Q: The target is a STAS/SEC14 domain-containing protein from Polyangium: MVKPEVREDWWPLRAGRPHGFRFEAPDLFVSRVQGDVSDVDVARMFELVEELATRTGRQLYWMADISRLGKLREEVGKLALDRDLKPFLRGVVIYGGSFHQRLLATMVTKALRVLRPERRTDRVVFCATEAEARAIVEAQRRSQNGAS

The starting minibinder is: NDDDSEDIMAIFFAILAADDDEEKKKKLIKALKKIAKGASKEKQDEVYKVFEEEAEKQGISEDILNGFKEMMREVFN

The two are predicted to dock like this:
């Protein structure tokens, strides 16, 4: 019998939709979208984050692959304001976005750091690749753990 | 209260939604105005400086850089 391991296969986010997720113990939630994303899809992601954080007793890191993202419905912004995920998330890293999306996010993030230097603007970070996203999560883990 | 994590998440979802839609860009600007309210001239100039530095670092064209500067002029107005 092969030893149990975290599977690299994607589970469907919702039946009949091409979006997927996986969980990498102890605290990493990974999502991947393919095509248009609705508010129902995002609500499902929020439900999974809350469920997994509750089940593990940990705040999660969320890596979101948007390399195949189509249109994102604008109602998702209101959903994010209505749902407080702060108790369940330590950080969010979004990777694979278009050059324009990443550049806009970079510039907005830099503006926010100037305007609100007391805030945790590094809580949501955009980068180009999965390797960069994993490095960011690892750096955040080291920061949270301090000397050890 | 001034919980900025909700505003920041909404801003980043607005970024993802603001592909080529003028109305969605207006919503991003509105959210940024709340955060930028009362920003001093010195803070505004620092924002433009960091945009210039990042554009130089990444080799971003002057037209693209000016687009970001115009967005922030509207934010600060």
């Amino acid at each position: 019998m092969v030893k149990p391991e975290v599977r690299e296969d994607w589970w469907p986010l919702r039946a009949g939709r091409p979006h997927g997720f996986r969980f990498e113990a102890p605290d990493l939630f990974v999502s991947r979208v393919q095509g248009d994303v609705s508010d129902v899809d995002v609500a499902r992601m929020f439900e999974l984050v809350e469920e997994l954080a509750t089940r593990t007793g940990r705040q999660l890191y969320w890596m979101a692959d948007i390399s195949r993202l189509g249109k994102l419905r604008e109602e998702v912004g209101k959903l994010a304001l209505d749902r407080d995920l702060k108790p369940f998330l330590r950080g969010v890293v979004i990777y694979g976005g278009s050059f324009h999306q990443r550049l806009l996010a970079t510039m907005v993030t830099k503006a926010l750091r100037v305007l609100r230097p007391e805030r945790r603007t590094d809580r949501v970070v955009f980068c180009a690749t999965e390797a960069e996203a994993r490095a960011i999560v690892e750096a955040q883990r080291r920061s949270q753990n301090g000397a050890s | 209260n001034d919980d900025d994590s909700e505003d920041i998440m909404a801003i980043f979802f607005a970024i993802l939604a603001a592909d080529d839609d003028e109305e969605k860009k207006k919503k991003l600007i509105k959210a940024l105005k709340k955060i930028a309210k009362g920003a001093s001239k010195e803070k505004q100039d620092e924002v433009y400086k960091v945009f210039e530095e990042e554009a130089e670092k990444q080799g971003i064209s002057e037209d693209i850089l000016n687009g970001f500067k115009e967005m922030m002029r509207e934010v600060f107005n």

How does it sit?

A: Binder helices 3 and 4 lay V47, F51, F68 and F76 along a largely hydrophobic target stretch from L103 to L115. Binder E54 forms a salt bridge with target K110, loop residue I60 covers target F99 and L103, and L16 in helix 1 meets target L72. All structures and binding changes here come from computation, with nothing measured in a lab.

Q: What does E23L+I35A do in the first round?

A: It is predicted to strengthen binding and becomes the baseline. Both mutations lie in helix 2. L23 grazes target E74, while the small alanine loosens contact with target L112 and R116. Binder L32 gains target V108, so helix 2 may settle differently, but neither mutation can be credited alone.

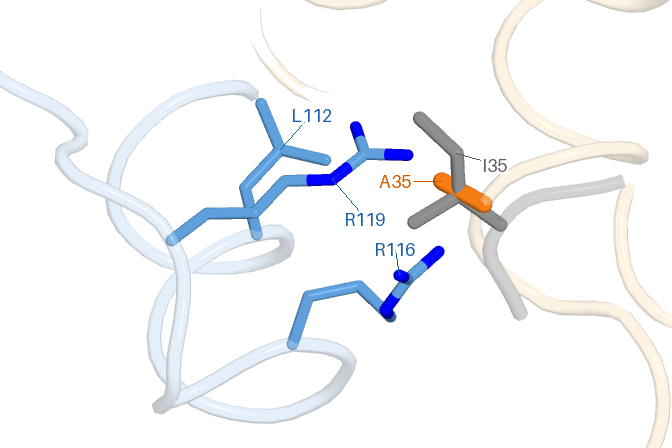
I35A beside target L112, R116 and R119, with the old side chain gray, the new one orange and target residues blue. Throughout, dashed lines are the polar contacts of just the one model drawn; only those that persist from model to model count as bonds in the text.

Q: What about adding L16V+I64F?

A: That gives a poorer predicted binder. The shorter valine keeps target L72 but loses F126. In helix 4, F64 reaches target H100, and the pose shifts, so the cause may extend beyond either site.

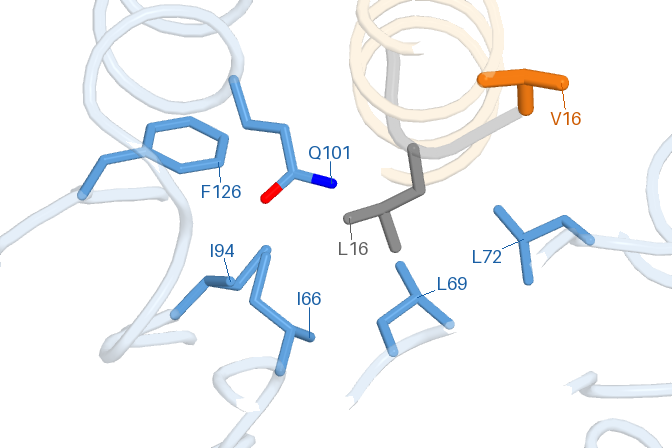
L16V among target I66, L69, L72 and F126.

Q: And E54D+I60E?

A: The pair is computed to be unfavorable. Aspartate preserves the salt bridge to target K110 but gives up T106 and M107. Glutamate at binder position 60 leaves target F99 and only brushes L103, plausibly because a charge suits that greasy patch poorly.

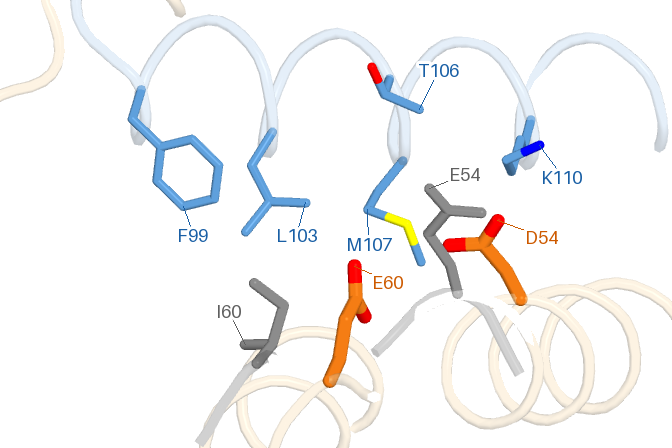
E54D+I60E with target F99, L103, T106, M107 and K110.

Q: How does I11V+L16Y fare?

A: It is predicted to diminish binding. In helix 1, trimming I11 removes its contact with target L112, while the bulky tyrosine trades target L72 and F126 for I66. Leucine's size may fit this site better.

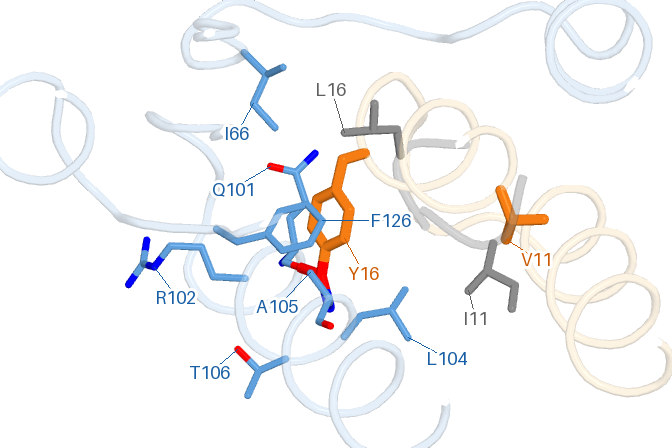
I11V+L16Y with target I66, Q101, L104 and F126.

Q: What comes of I15F+E46S?

A: Binding is predicted to weaken. In helix 1, I15 nestles among target L104, A105, V108 and F126, whereas phenylalanine lies against I66, L69 and Q101. In helix 3, the short serine keeps little of E46's contact with target V114.

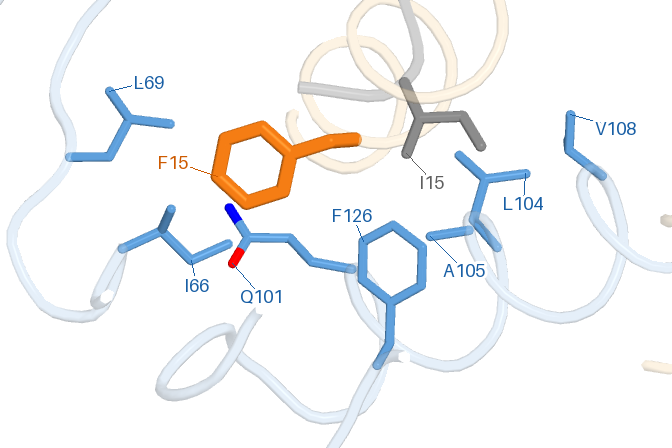
I15F amid target I66, L69, Q101, L104, V108 and F126.

Q: And A36N+E54S?

A: This round is predicted to be deleterious. Binder position 36, in helix 2, still rests on target L115. Serine at 54 loses target T106 and, being uncharged, the salt bridge to K110, which seems the likelier cost.

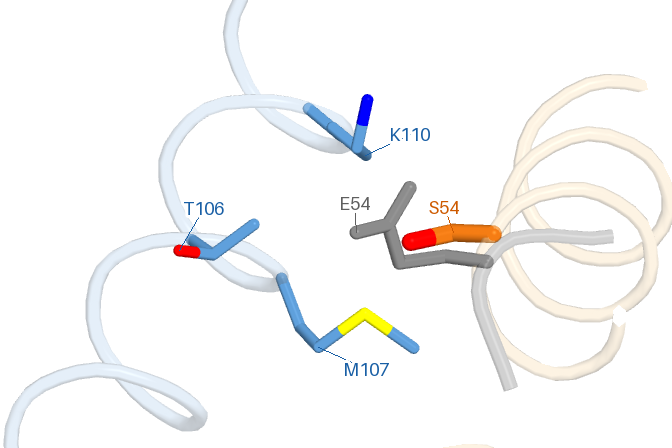
E54S facing target T106, M107 and K110.

Q: What happens with N1F+L23D?

A: It is a poorer predicted binder. Neither residue at the binder's N-terminus holds a lasting contact. Aspartate at 23 loses leucine's light touch on target E74 and might be repelled by it, though the contacts explain little.

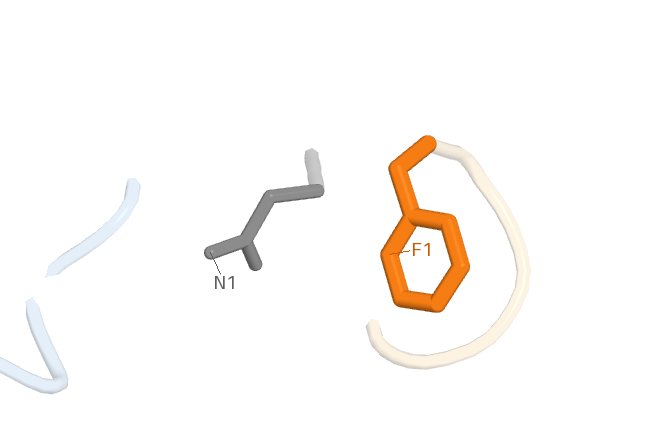
N1F, with the old binder laid onto the new pose and no target residue near enough to draw.

Q: And N1S+D2N?

A: That is computed to be unfavorable. Both loop positions, previously free, now skim target D84. The pose shifts, and binder D3 replaces D4 against target R119, leaving no clear local cause.

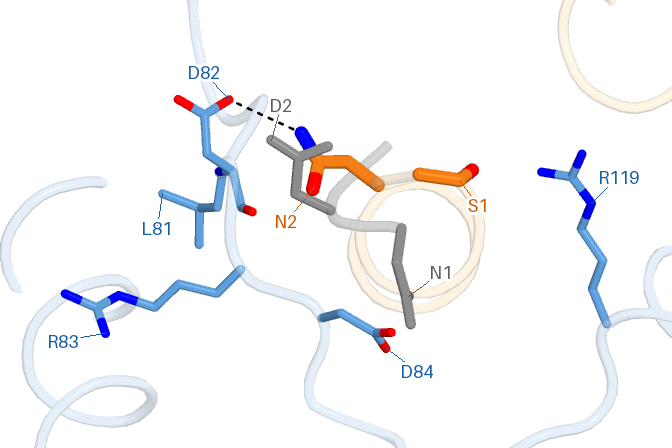
N1S+D2N near target L81, D84 and R119, with the old binder laid onto the new pose.

Q: What does M9H+F68L do?

A: It is predicted to weaken binding. Position 9, in helix 1, exchanges faint contacts with target V92 and V124 for equally faint ones with A80 and L81. Leucine at 68 retains target L103 and M107 but misses L104, suggesting the aromatic ring covers this patch better.

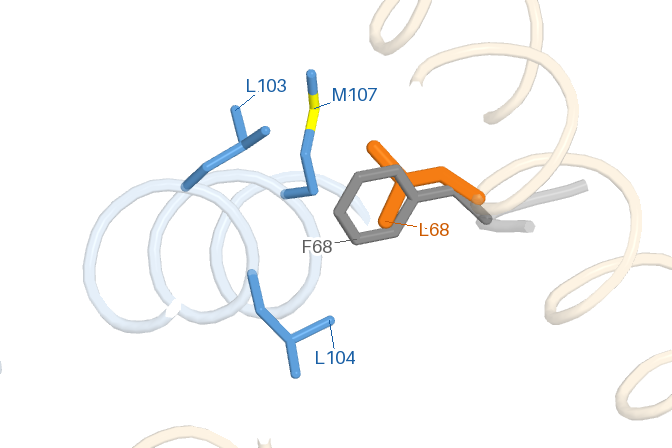
F68L against target L103, L104 and M107.

Q: How about A36I+I60M?

A: It is a far poorer predicted binder. Despite its size, isoleucine at 36 makes less contact with target L115 than alanine does. Methionine at 60 leaves target F99 and L103 altogether, so being hydrophobic seems insufficient there, and shape may matter too.

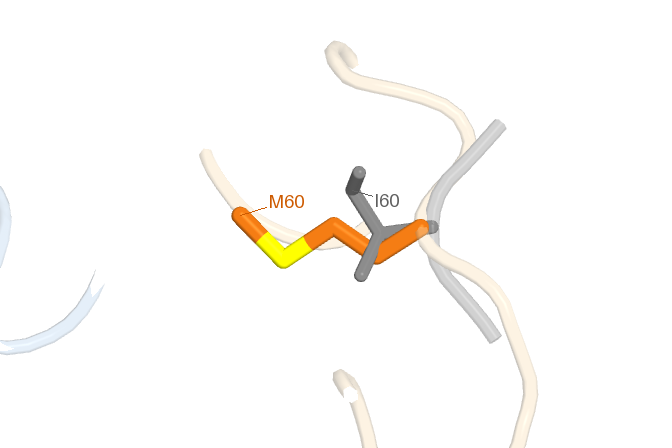
I60M, with the old binder laid onto the new pose and no target residue within drawing range.

Q: And M9T+E54L?

A: The pair is predicted to be deleterious. Threonine at 9 only grazes target G77 and A80. Leucine at 54 still lies against target M107 and K110 but loses T106 and the salt bridge, as serine does.

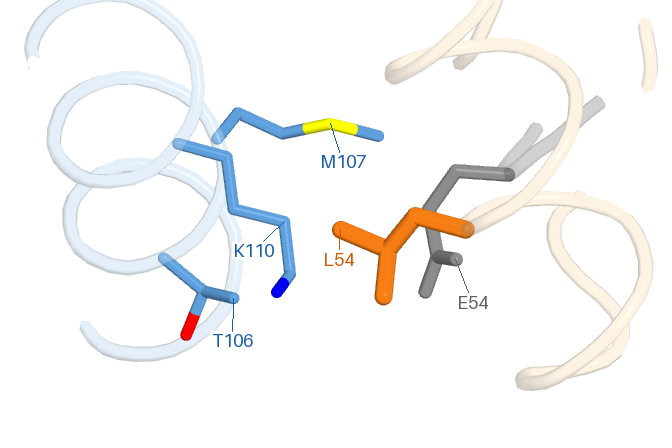
E54L beside target T106, M107 and K110.

Q: What follows from I11V+F51Y?

A: It is predicted to diminish binding. Tyrosine keeps the ring's contacts with target M107 and A111 and adds a hydrogen bond to the M107 backbone. Valine at 11 again slackens contact with target L112. That loss, or the cost of burying a hydroxyl, may outweigh the new bond.

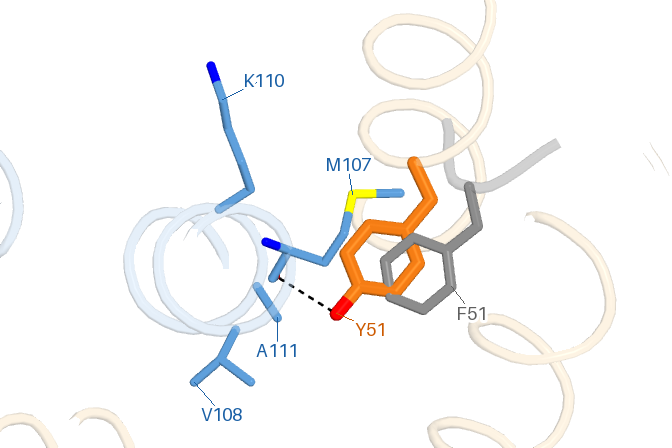
F51Y with target M107, V108, K110 and A111.

Q: And D4E+I15R?

A: This is computed to be unfavorable. Binder loop position 4 loses its salt bridge to target R119 despite keeping its charge. Arginine at 15 hydrogen-bonds to target T109 and stays on A105, but abandons L104, V108 and F126, a nonpolar site probably ill-suited to a charge.

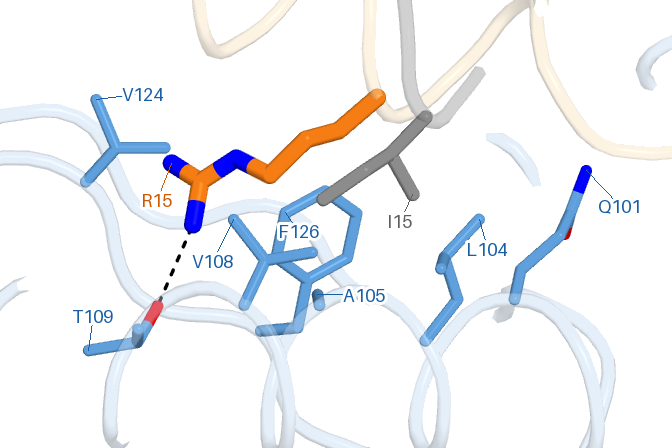
I15R among target L104, A105, V108, T109 and F126.

Q: What does D19N+K24A do?

A: It is predicted to boost binding and joins E23L+I35A in the baseline. N19, in helix 1, meets target Q101, where the previous baseline's aspartate has no stable partner. In helix 2, A24 sits against target L72, giving up lysine's contact with E74 and its hydrogen bond to the L72 backbone.

The pose also shifts: binder S5 hydrogen-bonds to the backbone of target R83, and binder E6 pairs with target R119. Removing the charged side chains may let helix 1 reseat, though their effects cannot be separated.

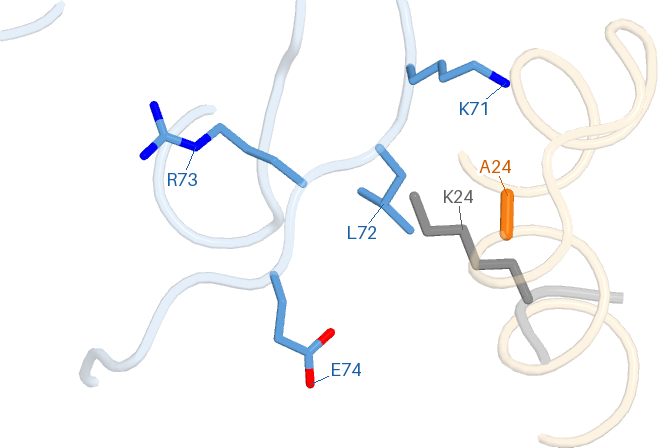
K24A next to target K71, L72, R73 and E74.

Q: How does D2N+L16Q fare on that baseline?

A: It is predicted to weaken binding greatly. N2 removes a like-charge pairing with target D84, but glutamine at 16 keeps only target L72, losing V37, L69 and K71. Binder M9 also loses target V42 and F46. A polar amide in this largely hydrophobic site probably unsettles helix 1.

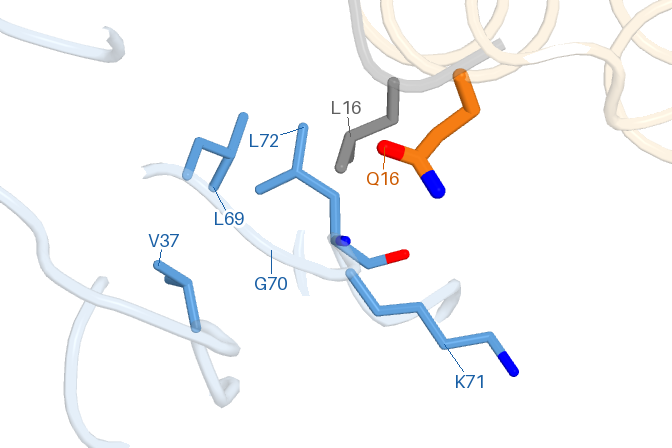
L16Q with target V37, L69, K71 and L72.

Q: And D7A+A31Q?

A: It is predicted to be neutral, so the baseline stays. Alanine at 7, in helix 1, gives up salt bridges to target R116 and R119, while position 31, in helix 2, remains off the interface. A new salt bridge from binder D4 to target K86 may compensate.

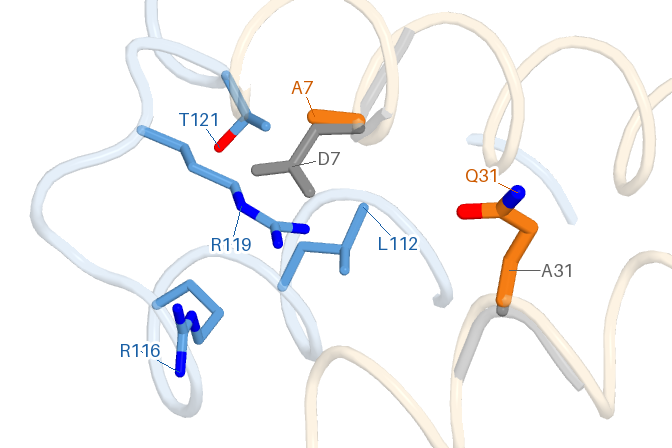
D7A+A31Q with target L112, R116, R119 and T121.

Q: Which design is best overall?

A: The one carrying D19N+E23L+K24A+I35A, a far better predicted binder than the start, with a confidently modelled interface: NDDDSEDIMAIFFAILAANDDELAKKKLIKALKKAAKGASKEKQDEVYKVFEEEAEKQGISEDILNGFKEMMREVFN

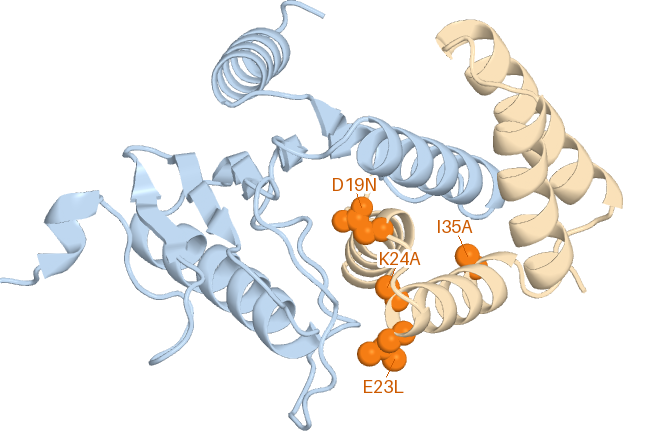
The final complex, with the target pale blue, the binder pale orange and side chains differing from the start as orange spheres.

Q: What does this target want from a binder?

A: The predictions favor closely fitted hydrophobic side chains. In helix 1, I15 meets target I66 and I94 in the final pose, I11 meets target V124 and F126, and L16 meets target V37, L69 and L72. Binder V47, F51, I60 and F68 cover the target stretch from F99 to L115. Glutamate is favored at binder position 54, with the length to reach target T106 and the charge to pair with K110. Uncharged residues at binder positions 19 and 23 and alanines at 24 and 35 complete the preferred design.

The predictions argue against resizing binder residues 11, 15, 16 or 68, placing polar groups at 15 or 16, and replacing E54 or I60. Because every round pairs mutations, these single-position preferences remain inferences.